Substitutions in an antibody Fv against a molybdopterin synthase subunit

The target was the molybdopterin synthase sulfur carrier subunit from Bacteroidota: MKYGINLFGITKEIIGNTYIEIEMEDKTSAEQLLERLKNDYPKLKAIKSLLLAVNSEYAEKDLVIHFRDEIALIPPVSGG

The starting Fv, with its heavy (HC) and light (LC) chains each numbered sequentially, was: VH: QVQLQESGPGLVKPSETLSLTCTVSGFSVKGQFLHWVRQAPGKGLEWLGVIVSFGNTAYNTPFTSRLTISVDTSKNQFSLKLSSVTAADTAVYYCARTVDAPLLHWGQGTLVTVSS VL: EIVLTQSPDFQSVTPKEKVTITCRASQSINYALHWYQQKPDQSPKLLIKHADELESGIPSRFSGSGSGTDFTLTINSLEAEDAATYYCQQSLIIPRTFGQGTKLEIK

Predicted structure:
């Protein structure tokens, strides 16, 4: 299952893109996707309060992500 | 009841900065996906950018050097600044809020004319 | 950037006819396609979300279909109040983009 992720702020520099696709098992939770991203891109682990948004709403840990979902990775900002 | 309302000067001189404010009621601007969209007279809709949680922004490509979107949580407002305007920036400007991905809530729009 | 191309740009229609508007995306956007109606001097109004989901309060004569690159908005039995400009919009990839619009006028 390919998940497309829009990247914001410093995550763009860490990952080197504005948008990426990542392959995960179907019925992946938001927490599982975030853990996979931190494993693939270890510099993300240094970011406190890194959030996932699903369809422009912040995701609970156990939210199951579906094939229609639009995903964003949102870090805290030092300036807005 | 959710409401968004644009405000700001209706006339801006070329080369100056266009500045608009969206005042929000019925929800807090904190933690929301908030957008600006414009429409030149007789033309289609043009997405300008979004501000998301923690003040993260993303701007449409032609505007990355001129556009600033910001939020003021104490006033429950978010704002647009577009620098170095020309007549091509004359448009109705809308603020909008995402719910479940689409732009569900829209302001009524405000016309800004760029003219000497 | 994802370009959305609508067809037709303009259509003159008779009440009670079935009207079909298409939106073609330059690359797959899955189901992340939304339809808006805009009447003169008004802000856009959401009709259809996620390609095929009717928004609450929208008359059932409106429907959406499609996925990937090809999408359709259908108005089944057009009413006079449906004279408006219709836009598709994608939300999969930033920057978000709109189609150029389709204007419907009543004959």

None of these binders was made or tested; all structures and binding effects were predicted.

With HC T98H and D100H in place, the binder was predicted to bind far worse than the start. HC Thr98 had rested against target Ser56, while HC Asp100 had grazed target Asn55 and Glu57. The variant could not be placed reliably, perhaps because two imidazole rings crowded this loop.

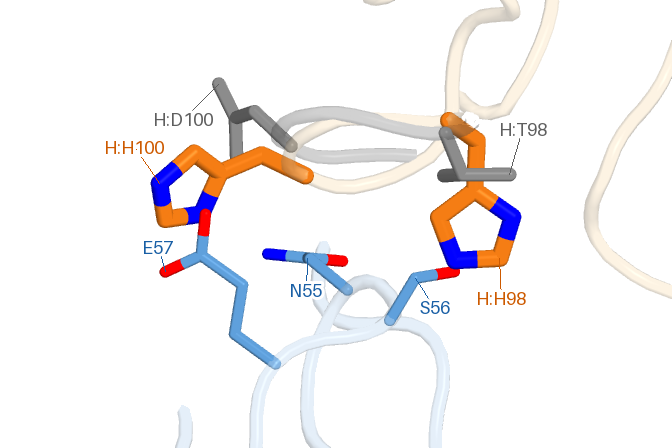
HC T98H and D100H overlaid on the earlier pose near target Asn55, Ser56 and Glu57, with old side chains gray, new ones orange and target residues blue. Only one of the repeated predictions is pictured each time, with dashes for its possible hydrogen bonds; some don't hold up in repeat predictions, and the text doesn't count them.

Following HC V52Y and N56Y, the modelled complex was far less stable. HC Val52 had fitted against target Phe8 and Ile74, and HC Asn56 had touched target Phe8 and hydrogen-bonded to the backbone of Pro75. No dependable pose emerged, suggesting too little room for two tyrosines.

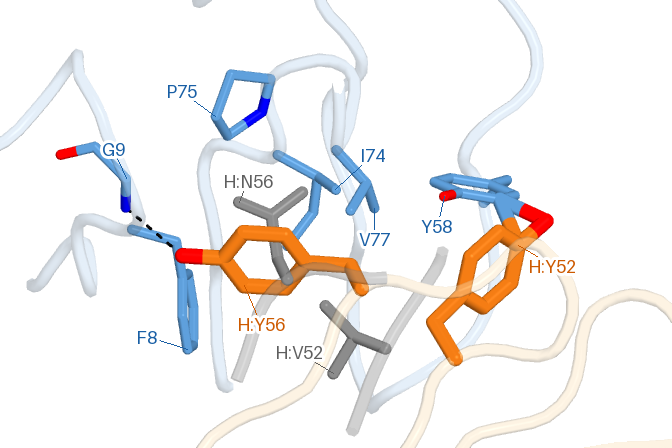
HC V52Y and N56Y near target Phe8, Ile74 and Pro75.

For the HC V52L and G55F variant, predicted affinity declined. HC Leu52 kept valine's partners, HC Phe55 only brushed target Val77 and Ser78, and HC Asp100 gained a hydrogen bond to target Asn55. These contacts did not explain the decline.

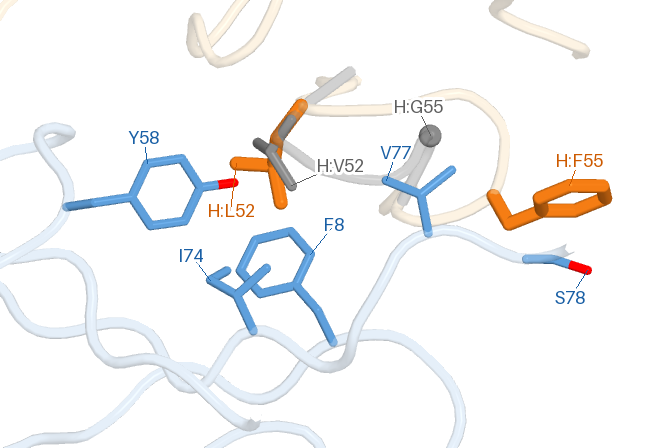
HC V52L and G55F near target Phe8, Ile74, Val77 and Ser78.

For HC F54Y and A101S, the model expected binding to rise. HC Tyr54 skimmed target Val77, as phenylalanine had. HC Ser101, in CDR-H3, kept alanine's backbone hydrogen bond with target Asn55 and added a bond to target Glu70. A small hydroxyl suits a nearby carboxylate, although neither substitution was tried alone. Both were carried forward.

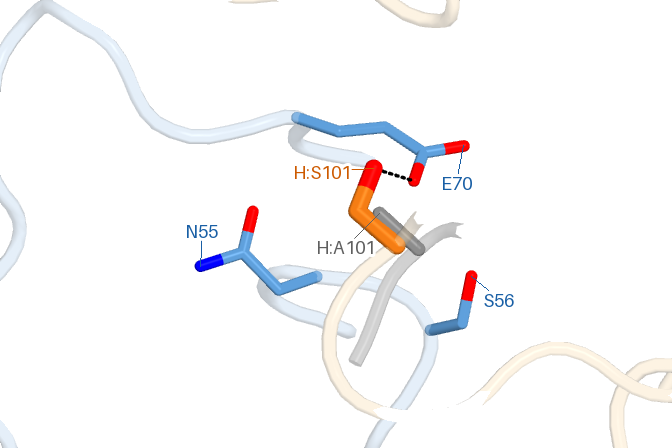
HC A101S near target Asn55, Ser56 and Glu70.

With HC F33H and LC L92Y, predicted binding was far weaker than for the best design so far. HC Phe33 had lain against target Ala53 and Ser56, and LC Leu92 had bonded through its backbone to target Asn6. Without a reliable pose, histidine's polarity and tyrosine's bulk both remained possible causes.

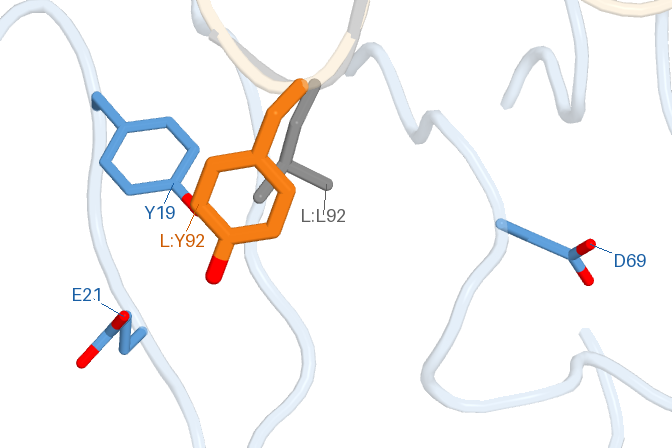
LC L92Y overlaid on the earlier pose near target Tyr19, Glu21 and Asp69.

Following HC S101L and LC S91N, the complex was predicted to be much less stable. HC Leu101 lost the hydrogen bonds to target Asn55 and Glu70 and set hydrocarbon against both, probably a poor exchange beside a charged group. LC Asn91, like the serine before it, hardly reached target Glu70.

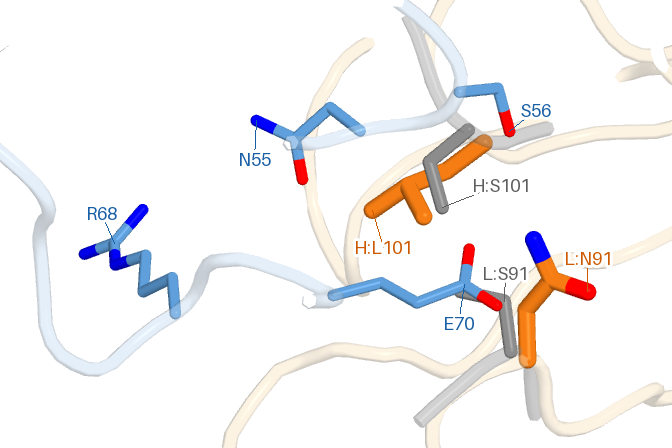
HC S101L and LC S91N near target Asn55 and Glu70.

For the HC F33W and S53P variant, computed affinity improved. In CDR-H1, HC Trp33 kept target Ser56 and exchanged Ala53 for Phe8, Ala72 and Ile74. In CDR-H2, HC Pro53 met target Leu51 and Ile74, where serine had met Tyr58. Neighbouring HC Tyr54 gained contact with target Ile74 and Pro75 and a hydrogen bond to the backbone of Ser49. Fuller coverage of this hydrophobic patch probably helped, and both substitutions were kept.

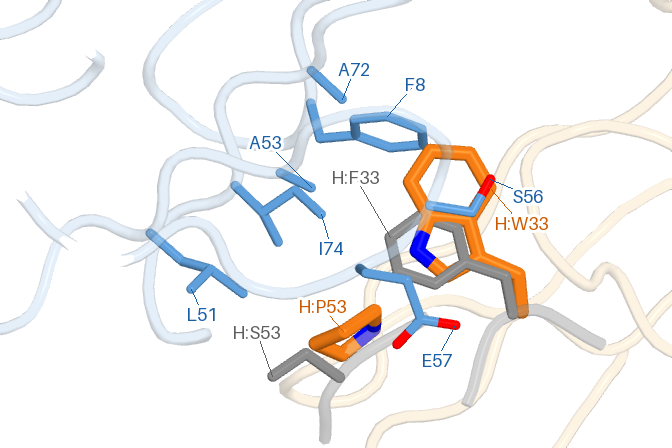
HC F33W and S53P near target Phe8, Leu51, Ala72 and Ile74.

For HC G55I and LC D52W, binding was expected to fall. HC Ile55 remained at the fringe of target Val77. LC Trp52 gave up aspartate's salt bridge to target Arg68 and found no lasting partner, while LC Ala32 and Ser91 lost contacts with target Glu70. The added bulk apparently offered little in return.

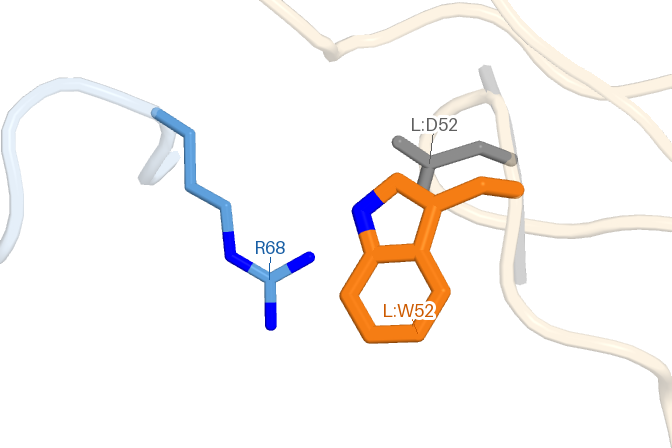
LC D52W near target Arg68.

With HC V52T and T98Q in place, the binder was predicted to bind far worse. HC Thr52 kept target Phe8 but lost Ile74, and HC Pro53 and Asn56 also shed hydrophobic contacts. HC Gln98 hydrogen-bonded to target Ser56, where threonine had simply rested. A hydroxyl may have disturbed the nonpolar patch, but the two effects could not be separated.

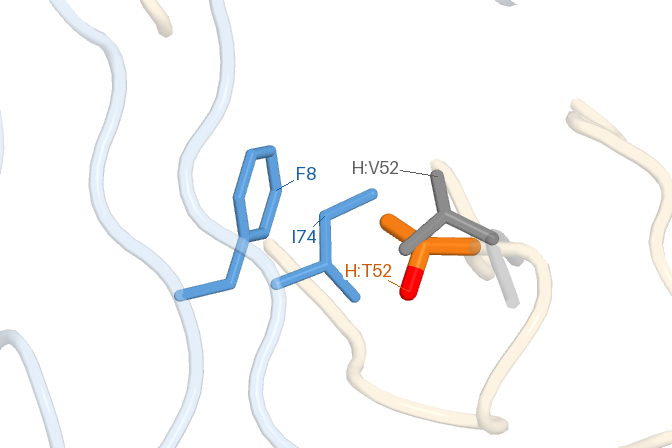
HC V52T near target Phe8 and Ile74.

Following HC S101D and LC Y31L, the modelled complex was less stable. HC Ser101 had hydrogen-bonded to target Asn55 and Glu70; aspartate lost those bonds and brought a probably repulsive negative charge close to that glutamate. LC Leu31 retained tyrosine's contacts with target Phe67 and Arg68, although LC Asp52 lost its salt bridge.

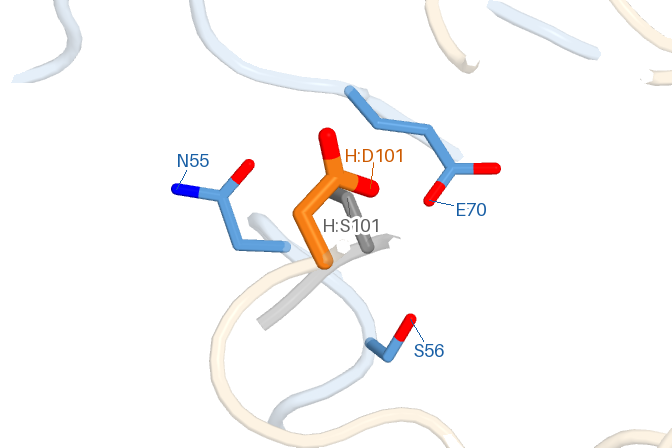
HC S101D near target Asn55, Ser56 and Glu70.

For the HC Y54F and S101A variant, predicted affinity dropped. Each substitution removed a hydroxyl. HC Phe54 stayed on the hydrophobic patch without bonding to target Ser49, and HC Ala101 lost the bonds to target Asn55 and Glu70. Either loss could have mattered.

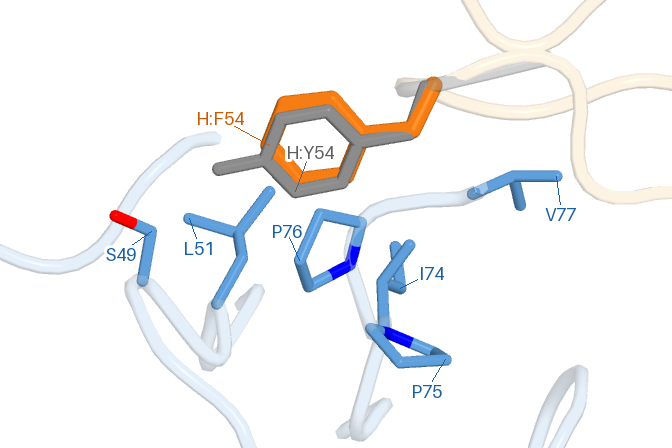
HC Y54F near target Ser49, Leu51, Ile74 and Pro75.

For LC A32Y and I93S, the model expected binding to fall sharply. LC Ala32 had sat against target Glu70, and LC Ile93 against target Tyr19. No trustworthy pose resulted. Tyrosine may have overfilled the first site, while serine offered little nonpolar surface at the second.

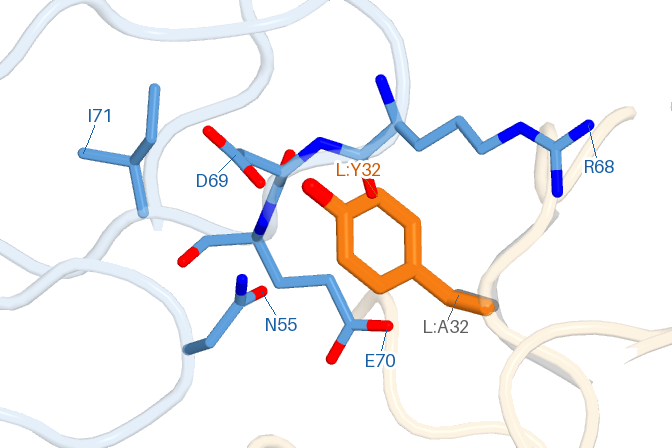
LC A32Y overlaid on the earlier pose near target Arg68, Asp69 and Glu70.

With HC T98Q and LC Y31L in place, the binder was predicted to bind far better. HC Gln98 kept threonine's contact with target Ser56, and its longer amide side chain hydrogen-bonded to target Glu70. LC Leu31 still lay against target Phe67 and Arg68. HC Asp100 gained contact with target Asn55 and a backbone hydrogen bond to Ser56. The gains apparently outweighed losses that included the LC Asp52 salt bridge, and this became the best design so far. Both substitutions had appeared in losing pairs, so a pair's result was a poor guide to its members.

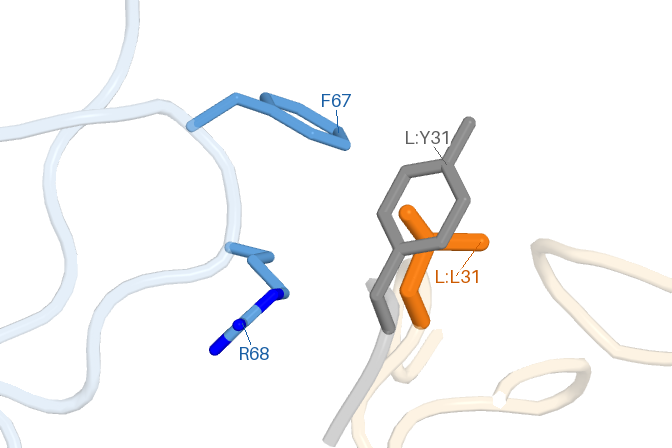
LC Y31L near target Phe67 and Arg68.

Following HC P53S and Y54N, the predicted complex was about equally stable. HC Ser53 touched target Tyr58 instead of Leu51 and Ile74. HC Asn54 traded tyrosine's packing and its bond to target Ser49 for a hydrogen bond to the backbone of target Pro75. The new contacts may have offset the losses, but the pair was not kept.

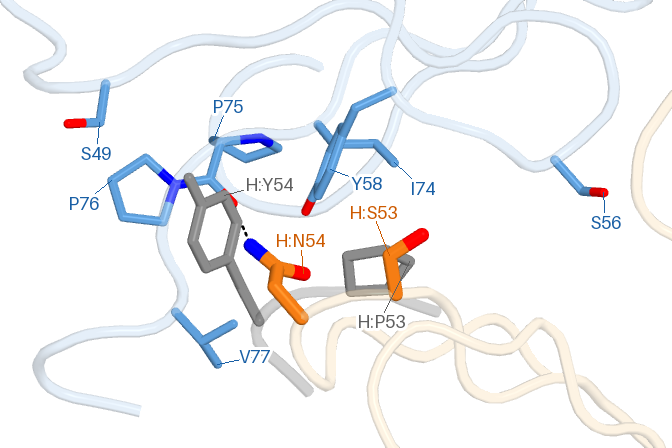
HC P53S and Y54N near target Ser49, Tyr58, Ile74 and Pro75.

For the HC D100T and LC I94Y variant, computed affinity held roughly steady. HC Thr100 preserved the contacts with target Asn55 and Ser56 but lacked aspartate's salt bridge to Arg68. LC Tyr94 stayed on target Phe8 and leaned on Asn6 in place of a backbone hydrogen bond. Both lost interactions seemed replaceable, and the best design so far was unchanged.

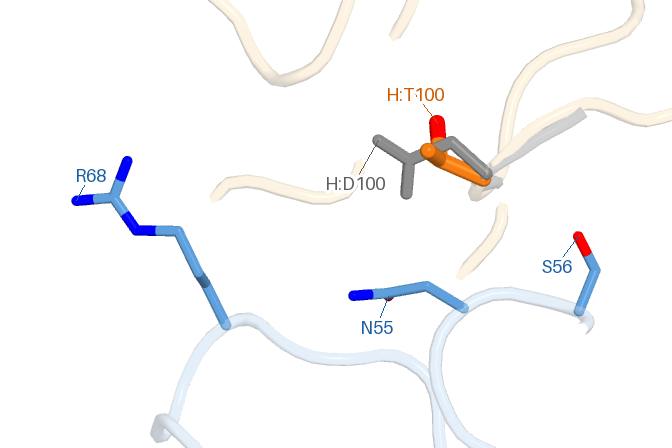
HC D100T near target Asn55, Ser56 and Arg68.

For HC Y54F and LC L31I, the model expected binding to stay about level, and neither was adopted. LC Ile31 kept leucine's partners, and HC Phe54 kept the ring contacts while losing the bond to target Ser49. That bond thus looked dispensable, which pointed to HC Ser101 as the likelier reason the earlier removal of both hydroxyls had hurt.

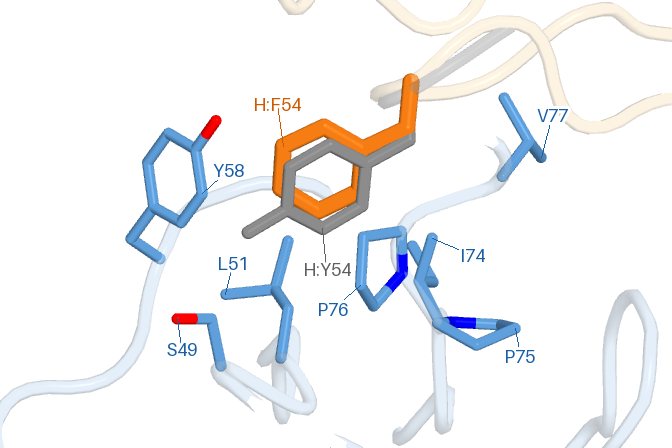
HC Y54F near target Ser49, Leu51, Ile74 and Pro76.

The best design overall, predicted to bind far better than the start, carried HC F33W, S53P, F54Y, T98Q and A101S with LC Y31L: VH: QVQLQESGPGLVKPSETLSLTCTVSGFSVKGQWLHWVRQAPGKGLEWLGVIVPYGNTAYNTPFTSRLTISVDTSKNQFSLKLSSVTAADTAVYYCARQVDSPLLHWGQGTLVTVSS VL: EIVLTQSPDFQSVTPKEKVTITCRASQSINLALHWYQQKPDQSPKLLIKHADELESGIPSRFSGSGSGTDFTLTINSLEAEDAATYYCQQSLIIPRTFGQGTKLEIK

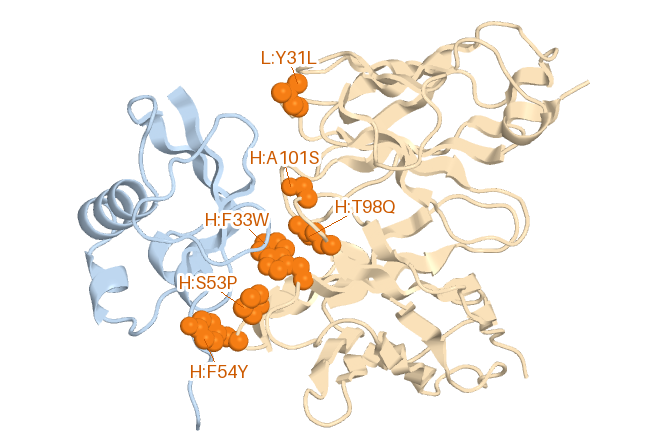
The final complex, with the target pale blue, the binder pale orange and side chains that differ from the start as orange spheres.

The predictions favored covering the target's hydrophobic patch at Phe8, Leu51, Ala72 and Ile74 with a large aromatic at HC 33 and a compact nonpolar valine at HC 52, beside HC Asn56 bonding to the target backbone. HC Pro53 and Tyr54 extended that cover, though serine and asparagine together did about as well. At target Glu70, the predictions favored neutral hydrogen-bond donors, HC Gln98 and Ser101, alongside the positive LC Arg96. Target Phe67 and Arg68 accepted leucine or isoleucine at LC 31, with LC Glu53 supplying a salt bridge.

Because substitutions came in pairs, the warnings were inferences. The predictions disfavored variants with an acidic or nonpolar residue at HC 101, a larger or more polar one at HC 52, histidine at HC 33 or at HC 98 and 100, and added bulk at HC 55, HC 56, LC 32, LC 52 or LC 92.